Client: How does a binder grip a patch of mostly greasy helix, with a few acidic side chains at its edges? My target is an ankyrin repeat-containing protein from the 50 kb inversion clade.

Target: MNKNNTVQLKAAAEVGNIDFFYAVIQDDPYILECMDSIPFVETPLHVAASKGHLKFATEIMMLKPSFALKLNQQGFSPIHLAMQNDQTMMVYRFVNLNKDLVRVRGREGMTPLHFASQIGEVDLLAEFLFLCPESLST

Starting 72-residue minibinder: MSEEERRRREEARRGVRRLQREYERGPERWTRADVRRLAIMSVDAYRDEFAPDLYRRLRRRLEELYREALRR

Backbone model:
Amino acid sequence: MNKNNTVQLKAAAEVGNIDFFYAVIQDDPYILECMDSIPFVETPLHVAASKGHLKFATEIMMLKPSFALKLNQQGFSPIHLAMQNDQTMMVYRFVNLNKDLVRVRGREGMTPLHFASQIGEVDLLAEFLFLCPESLST
Amino acid sequence: MSEEERRRREEARRGVRRLQREYERGPERWTRADVRRLAIMSVDAYRDEFAPDLYRRLRRRLEELYREALRR
Repeated sequence: MNKNNTVQLKAAAEVGNIDFFYAVIQDDPYILECMDSIPFVETPLHVAASKGHLKFATEIMMLKPSFALKLNQQGFSPIHLAMQNDQTMMVYRFVNLNKDLVRVRGREGMTPLHFASQIGEVDLLAEFLFLCPESLST
Repeated sequence: MSEEERRRREEARRGVRRLQREYERGPERWTRADVRRLAIMSVDAYRDEFAPDLYRRLRRRLEELYREALRR
């Protein structure tokens, strides 16, 4: 794995610079597939989710949908990080693009639904249940 | 909780799970209002999963959204 290019991808995600992101990929075309092969890894989607870069995250969701399911070394998926960082619009974007993310299991089996219940976010809970009514039964 | 209450709750959960499976099989056949009604039914069947104050607020919010769906 080219560590410098990985650092550059995360730097692009940190500021939401999609042009820089694509420049790094052009220089290292297999970098996303290599990241995908690592069991626990912080991807650019994790970073963008934490920072609330909606357009950047949407682009990555289209380019590499599997990153939405990846857990970082702390056991958090991108949507978990968005919730932890109060990135409410990012959370809505994620679940509207892929409703299955309402039930993605992270550390200790924690789901976005569990997080929303713990913090008492009624509007978010309602949205999760409208998108994925079956989420309560699992 | 009594044995009868536990059985009644489990029966309600089974009914809701059946409807949830029907929704998964053909989501396009359900109106927005139908899905919101299913969400309300689901919250009621699993109300013990929520703190009482959270359940009240969530139930109220879901009812507001259900009425909104009926107006459209």

Consultant: In general, by burying nonpolar surface while leaving charges solvated or paired. Here the target offers Val122, Leu125, Ala126, Leu129, Phe130, Pro133 and Leu136, flanked by Asp123 and Glu134. Every structure and outcome we discuss is computed, and none is measured. Residues numbered above 100 are the target's, and the rest are the binder's. The baseline is the best design so far.

Client: Gln20, in helix 1, hydrogen-bonds to Ser137 and the Pro133 backbone. In helix 3, Arg57 touches Val122 and Leu65 touches Phe130. Is Q20R/R57K/L65V likely to strengthen binding?

Consultant: No, it is predicted to weaken it greatly. No reliable complex emerges, so the contacts cannot identify a culprit.

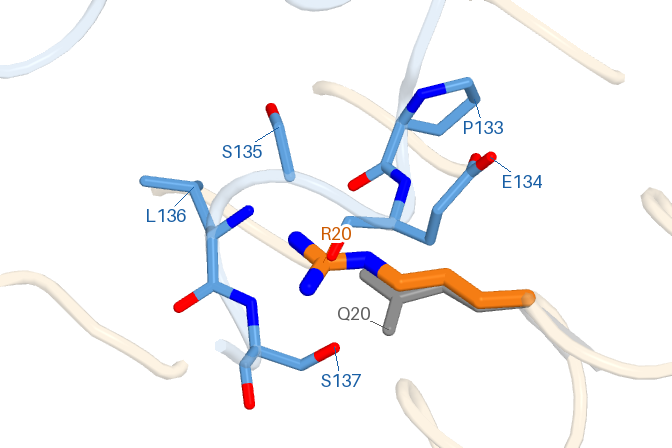
Q20R on the baseline pose near Pro133, Glu134 and Ser137, with the old side chain gray, the new orange and target residues blue. Dashes in these pictures mark polar contacts in a single prediction; the text goes by what most predictions agree on, which may be fewer bonds.

Client: Would Q20R/L54I help or hurt? Leu54, in helix 3, rests against Ser117, Gly120 and Leu125.

Consultant: Hurt, severely, in the prediction, with no dependable pose. Arg20 is common to both variants and may disrupt Gln20's hydrogen bonds, but it is never tried alone.

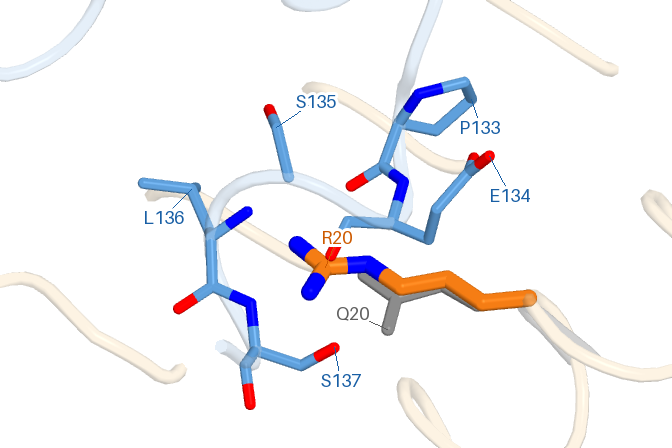
Q20R on the baseline pose beside Pro133 and Ser137.

Client: Arg21 has no lasting target contact, while Ala39, in helix 2, meets Leu129 and Phe130. Verdict on R21E/A39V?

Consultant: Predicted beneficial, and it becomes the baseline. Val39 also reaches Pro133, though Gln20 and Leu38 lose that proline and Val35 loosens from Phe130. Valine plausibly fills nonpolar space better, but Glu21, still off the interface, could contribute indirectly.

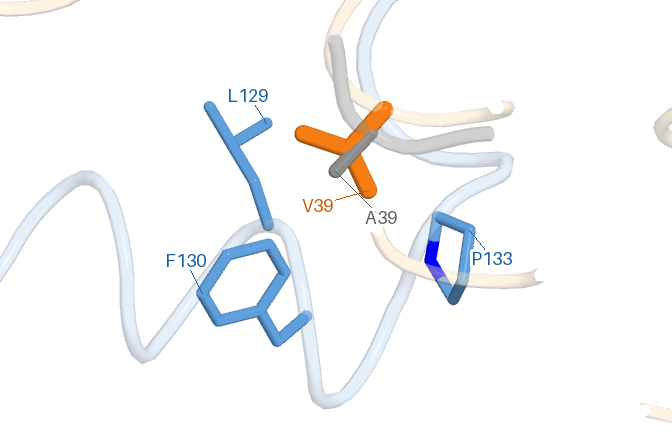
A39V with Leu129, Phe130 and Pro133.

Client: Glu24 sits against the like-charged Glu134, and Leu62 covers Ala126 and Phe130. If the baseline acquires E24R/L62F, which way does binding move?

Consultant: Far downward, the prediction says. The placement becomes uncertain. Reversing the charge looks attractive, but any benefit may be outweighed by a crowded ring at 62.

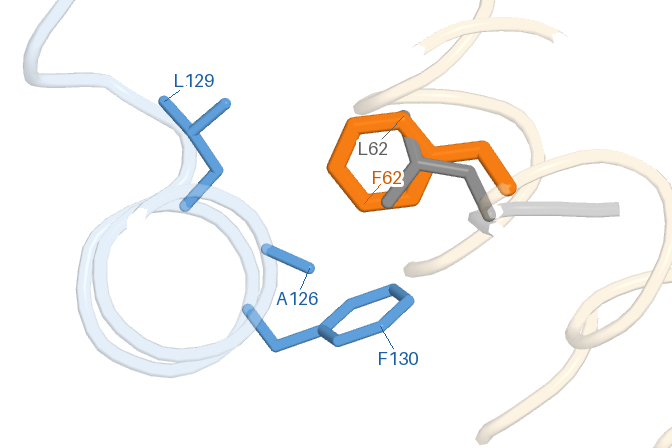
L62F with Ala126, Leu129 and Phe130.

Client: Tyr23 touches Pro133, Leu58 sits on Leu125 and Ala126, and Arg61 forms a salt bridge with Asp123. Does Y23V/L58F/R61V destabilize the association?

Consultant: Yes, the modelled association is much less stable and has no trustworthy geometry. Valine cannot pair with Asp123, and phenylalanine may fit poorly at 58.

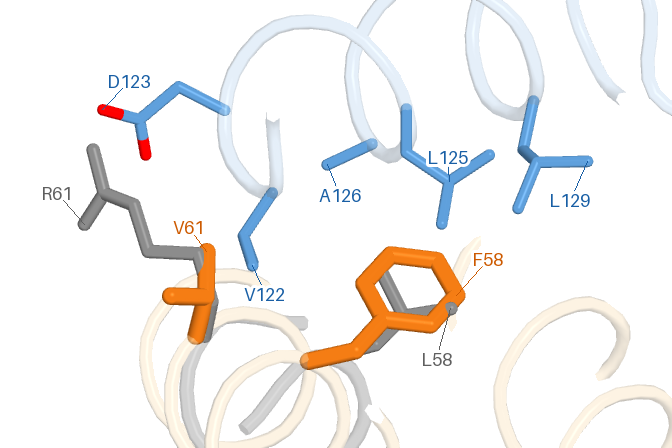
L58F and R61V with Asp123, Leu125 and Ala126.

Client: Gln20 still has its hydrogen bonds, and Val35 only grazes Phe130 and Pro133. Is Q20L/V35I likely to strengthen binding?

Consultant: Yes, by prediction, and both edits carry forward. Leu20 lies against Pro133 and Glu134, Ile35 still only grazes, and Glu24 stops pressing on Glu134. Nonpolar cover for the proline may be worth more than exposed hydrogen bonds, which compete with water.

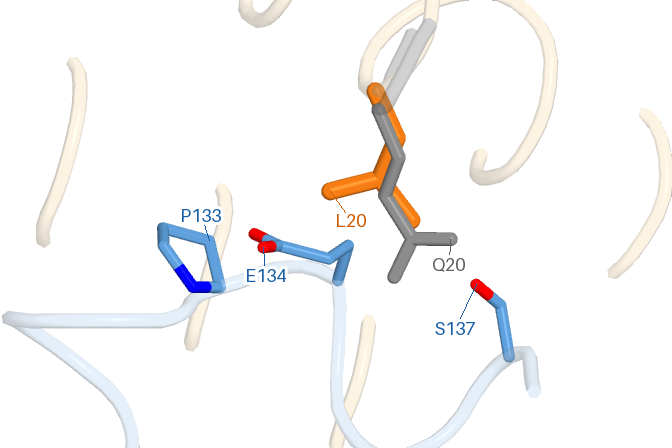
Q20L with Pro133, Glu134 and Ser137.

Client: Would L20F/L58G help or hurt? These leucines cover Pro133 and Glu134, and Leu125 and Ala126, respectively.

Consultant: It is expected to hurt badly, and no convincing pose remains. Glycine removes a central side chain and tends to loosen helices, which could mask whatever Phe20 does.

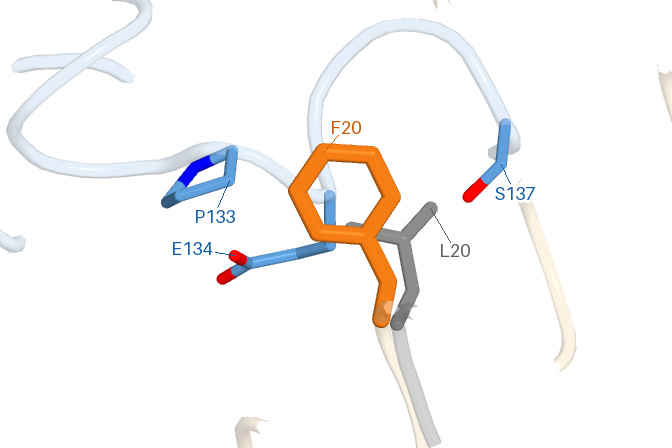
L20F on the baseline pose near Pro133 and Glu134.

Client: Phe50, in a loop, contacts Leu125 and Leu136, and Arg61 pairs with Asp123. Verdict on F50Y/R61L?

Consultant: Strongly detrimental in the model, with the docking unresolved. Leucine forfeits the ion pair, and tyrosine may push a hydroxyl among nonpolar groups.

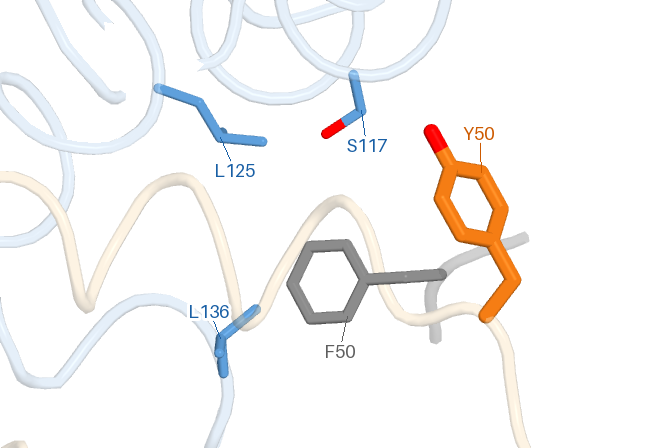
F50Y on the baseline pose near Leu125 and Leu136.

Client: Leu54 meets Ser117, Gly120 and Leu125, Arg57 now hydrogen-bonds to the Gly120 backbone, and Arg61 holds Asp123. Where would L54Y/R57L/R61K move binding?

Consultant: Steeply downward, by prediction. Tyr54 adds Val122 and Lys61 keeps the salt bridge, but Leu57 loses the hydrogen bond and Tyr46 slips off Leu136. Those losses may outweigh the added contacts.

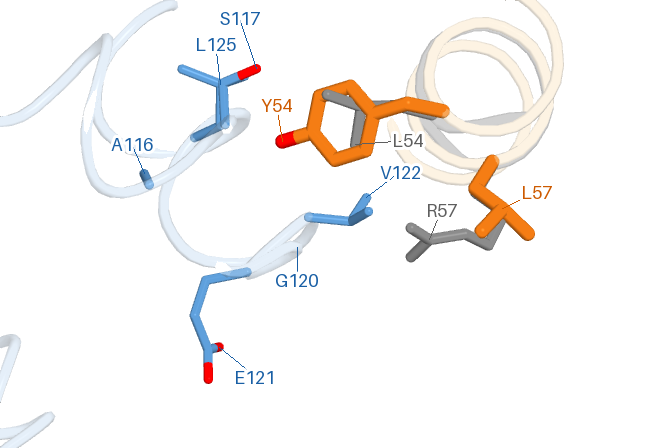
L54Y and R57L with Ser117, Gly120, Val122 and Leu125.

Client: Glu24 remains near Glu134, and Ser42, in helix 2, skims Pro133 and Leu136. Does E24Q/S42D destabilize the association?

Consultant: Yes, the computed stability falls sharply. Gln24 gains a hydrogen bond to Glu134, but Asp42 presses on Leu136. Stripping water from a carboxylate beside a leucine is probably the larger cost.

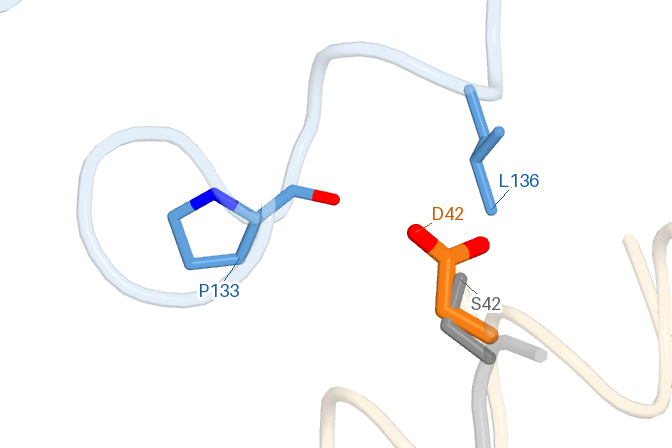
S42D with Pro133 and Leu136.

Client: Besides Ser42's light touch, Val43 brushes Leu129 and Leu136. Is S42A/V43H likely to strengthen binding?

Consultant: No, predicted binding is far weaker, with no settled arrangement. Histidine may be too bulky and polar beside those leucines, and alanine's effect cannot be separated.

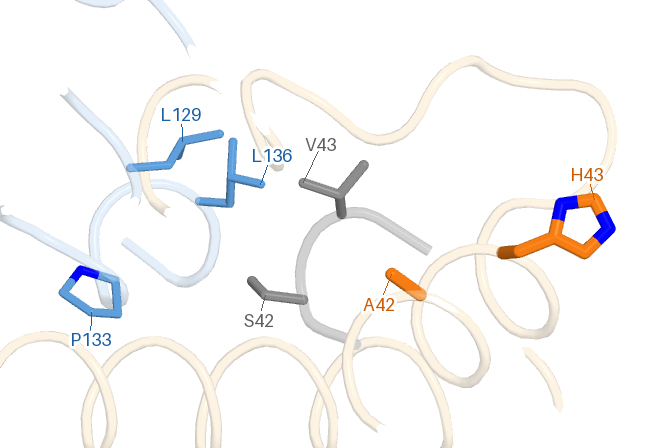
S42A and V43H on the baseline pose near Leu129, Pro133 and Leu136.

Client: Back to Leu20 on Pro133 and Leu58 on Leu125 and Ala126. Would L20I/L58E help or hurt?

Consultant: Hurt, heavily, says the model, which cannot place the binder securely. Glu58 would bring a charge into the nonpolar center, so this says little about Ile20.

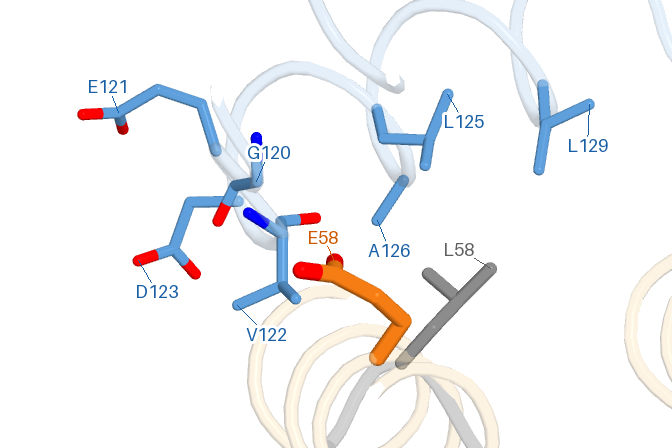
L58E on the baseline pose near Val122, Leu125 and Ala126.

Client: Arg57 holds Gly120 and Val122, and Leu65 touches Phe130. Verdict on R57N/L65F?

Consultant: Very detrimental, as predicted, and the pose is doubtful. Asparagine may be too short to reach Gly120, or the new ring may suit Phe130 poorly.

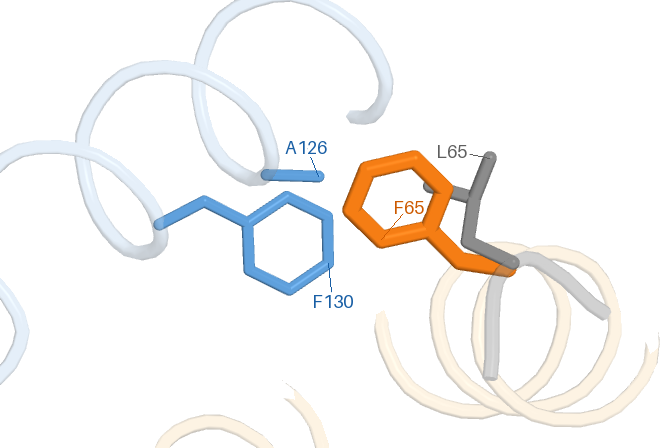
L65F on the baseline pose near Ala126 and Phe130.

Client: Arg17 hardly reaches Ser137, Tyr23 lies on Pro133, and Arg32 has no stable contact. With R17E/Y23K/R32E, which way does binding go?

Consultant: Upward, the model suggests, making this the baseline. Glu32 and Ile35 now lean on Phe130, and Glu24 moves away from Glu134. Glu17 and Lys23 make only faint contact, while Val39 loses Phe130 and Pro133. A small repositioning may be responsible, but no single edit earns the credit.

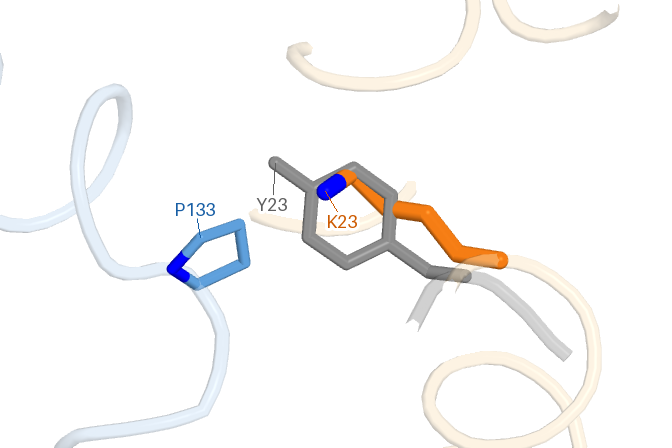
Y23K beside Pro133.

Client: Glu17 grazes Ser137, while Glu32 and Arg36 both touch Phe130. Does E17Q/E32I/R36H destabilize the association?

Consultant: Yes, the predicted loss is large. Gln17 settles against Ser137, but Ile32 and His36 lose the target, Arg57 releases its Gly120 hydrogen bond, and Glu24 nears Glu134 again. Long, flexible side chains may reach Phe130 more easily.

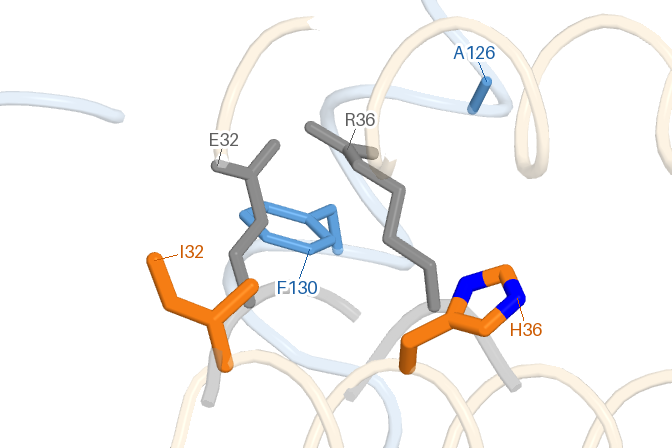
E32I and R36H with Ala126 and Phe130.

Client: Ile35 contacts Phe130, and Leu58 still covers Leu125 and Ala126. Is I35S/L58V likely to strengthen binding?

Consultant: No, the expected binding is much weaker. Ser35 still touches Phe130, and Val58 trades Ala126 for Val122. Both are smaller and probably bury less nonpolar surface.

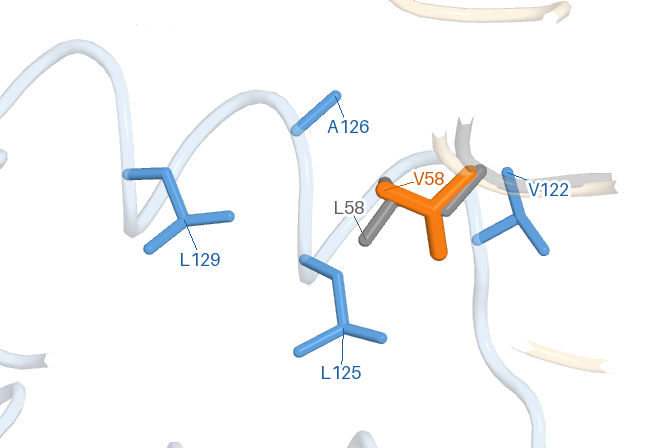
L58V with Val122, Leu125 and Ala126.

Client: Arg61 touches Val122 and pairs with Asp123, and Leu62 sits on Ala126. Would R61K/L62E help or hurt?

Consultant: The prediction is that it hurts greatly, leaving no credible complex. Lysine preserved the salt bridge earlier, so I suspect Glu62, a charge set against a methyl group near the target's own acids.

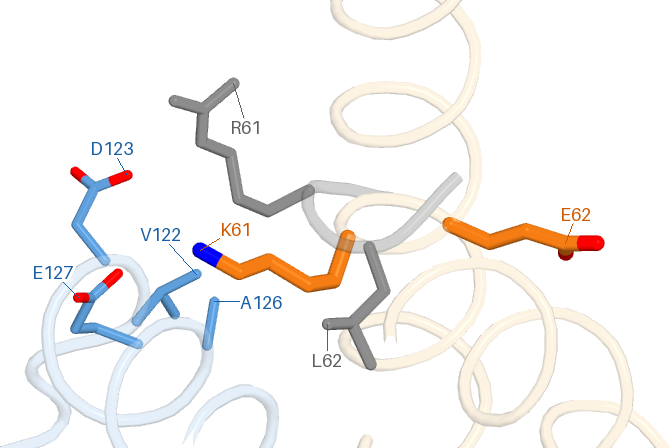
R61K and L62E on the baseline pose near Asp123, Ala126 and Glu127.

Client: Ser42 still skims Pro133 and Leu136, and Leu58 keeps Leu125 and Ala126. Verdict on S42I/L58M?

Consultant: Highly detrimental in the calculation, with the binding mode unclear. Both new residues are nonpolar, so shape may be the problem, though no contacts confirm it.

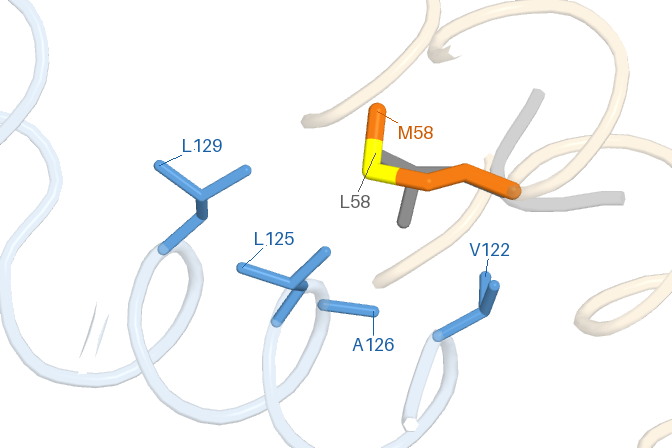
L58M with Val122, Leu125, Ala126 and Leu129.

Client: Which design comes out best overall?

Consultant: The one combining R21E/A39V, Q20L/V35I and R17E/Y23K/R32E. It has a confidently modelled interface and is predicted to bind far better than the start.

Final sequence: MSEEERRRREEARRGVERLLEEKERGPERWTEADIRRLVIMSVDAYRDEFAPDLYRRLRRRLEELYREALRR

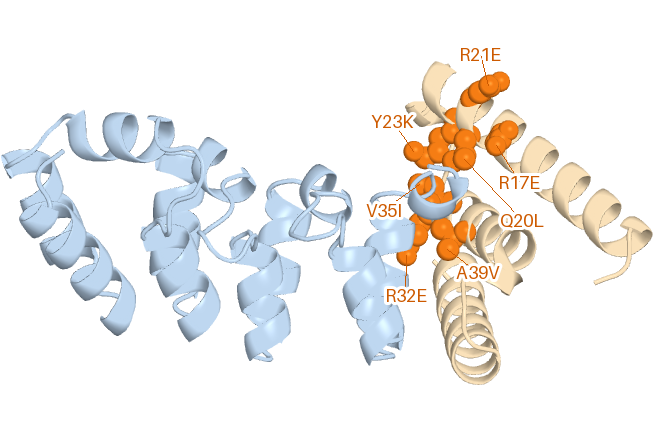
The final complex, with the target pale blue, the binder pale orange and the changed side chains as orange spheres.

Client: So what does this target want from a binder?

Consultant: The predictions favor a nonpolar center with polar anchors at its edge. On helix 3, that means leucines at 54, 58 and 62 covering Leu125 and Ala126, with Arg57 hydrogen-bonding to the Gly120 backbone and Arg61 pairing with Asp123. Elsewhere they favor Leu20 on Pro133, Val39 on Leu129, aromatic Tyr46 and Phe50 on Leu136, and Ile35 around Phe130 alongside the long side chains of Glu32 and Arg36.

They disfavor acids at 42, 58 or 62, and losing either arginine's polar contact. Every variant that replaces Leu58 or Ser42 fares far worse, even with nonpolar substitutes. Since the edits always come in groups, these preferences for individual positions remain inferences.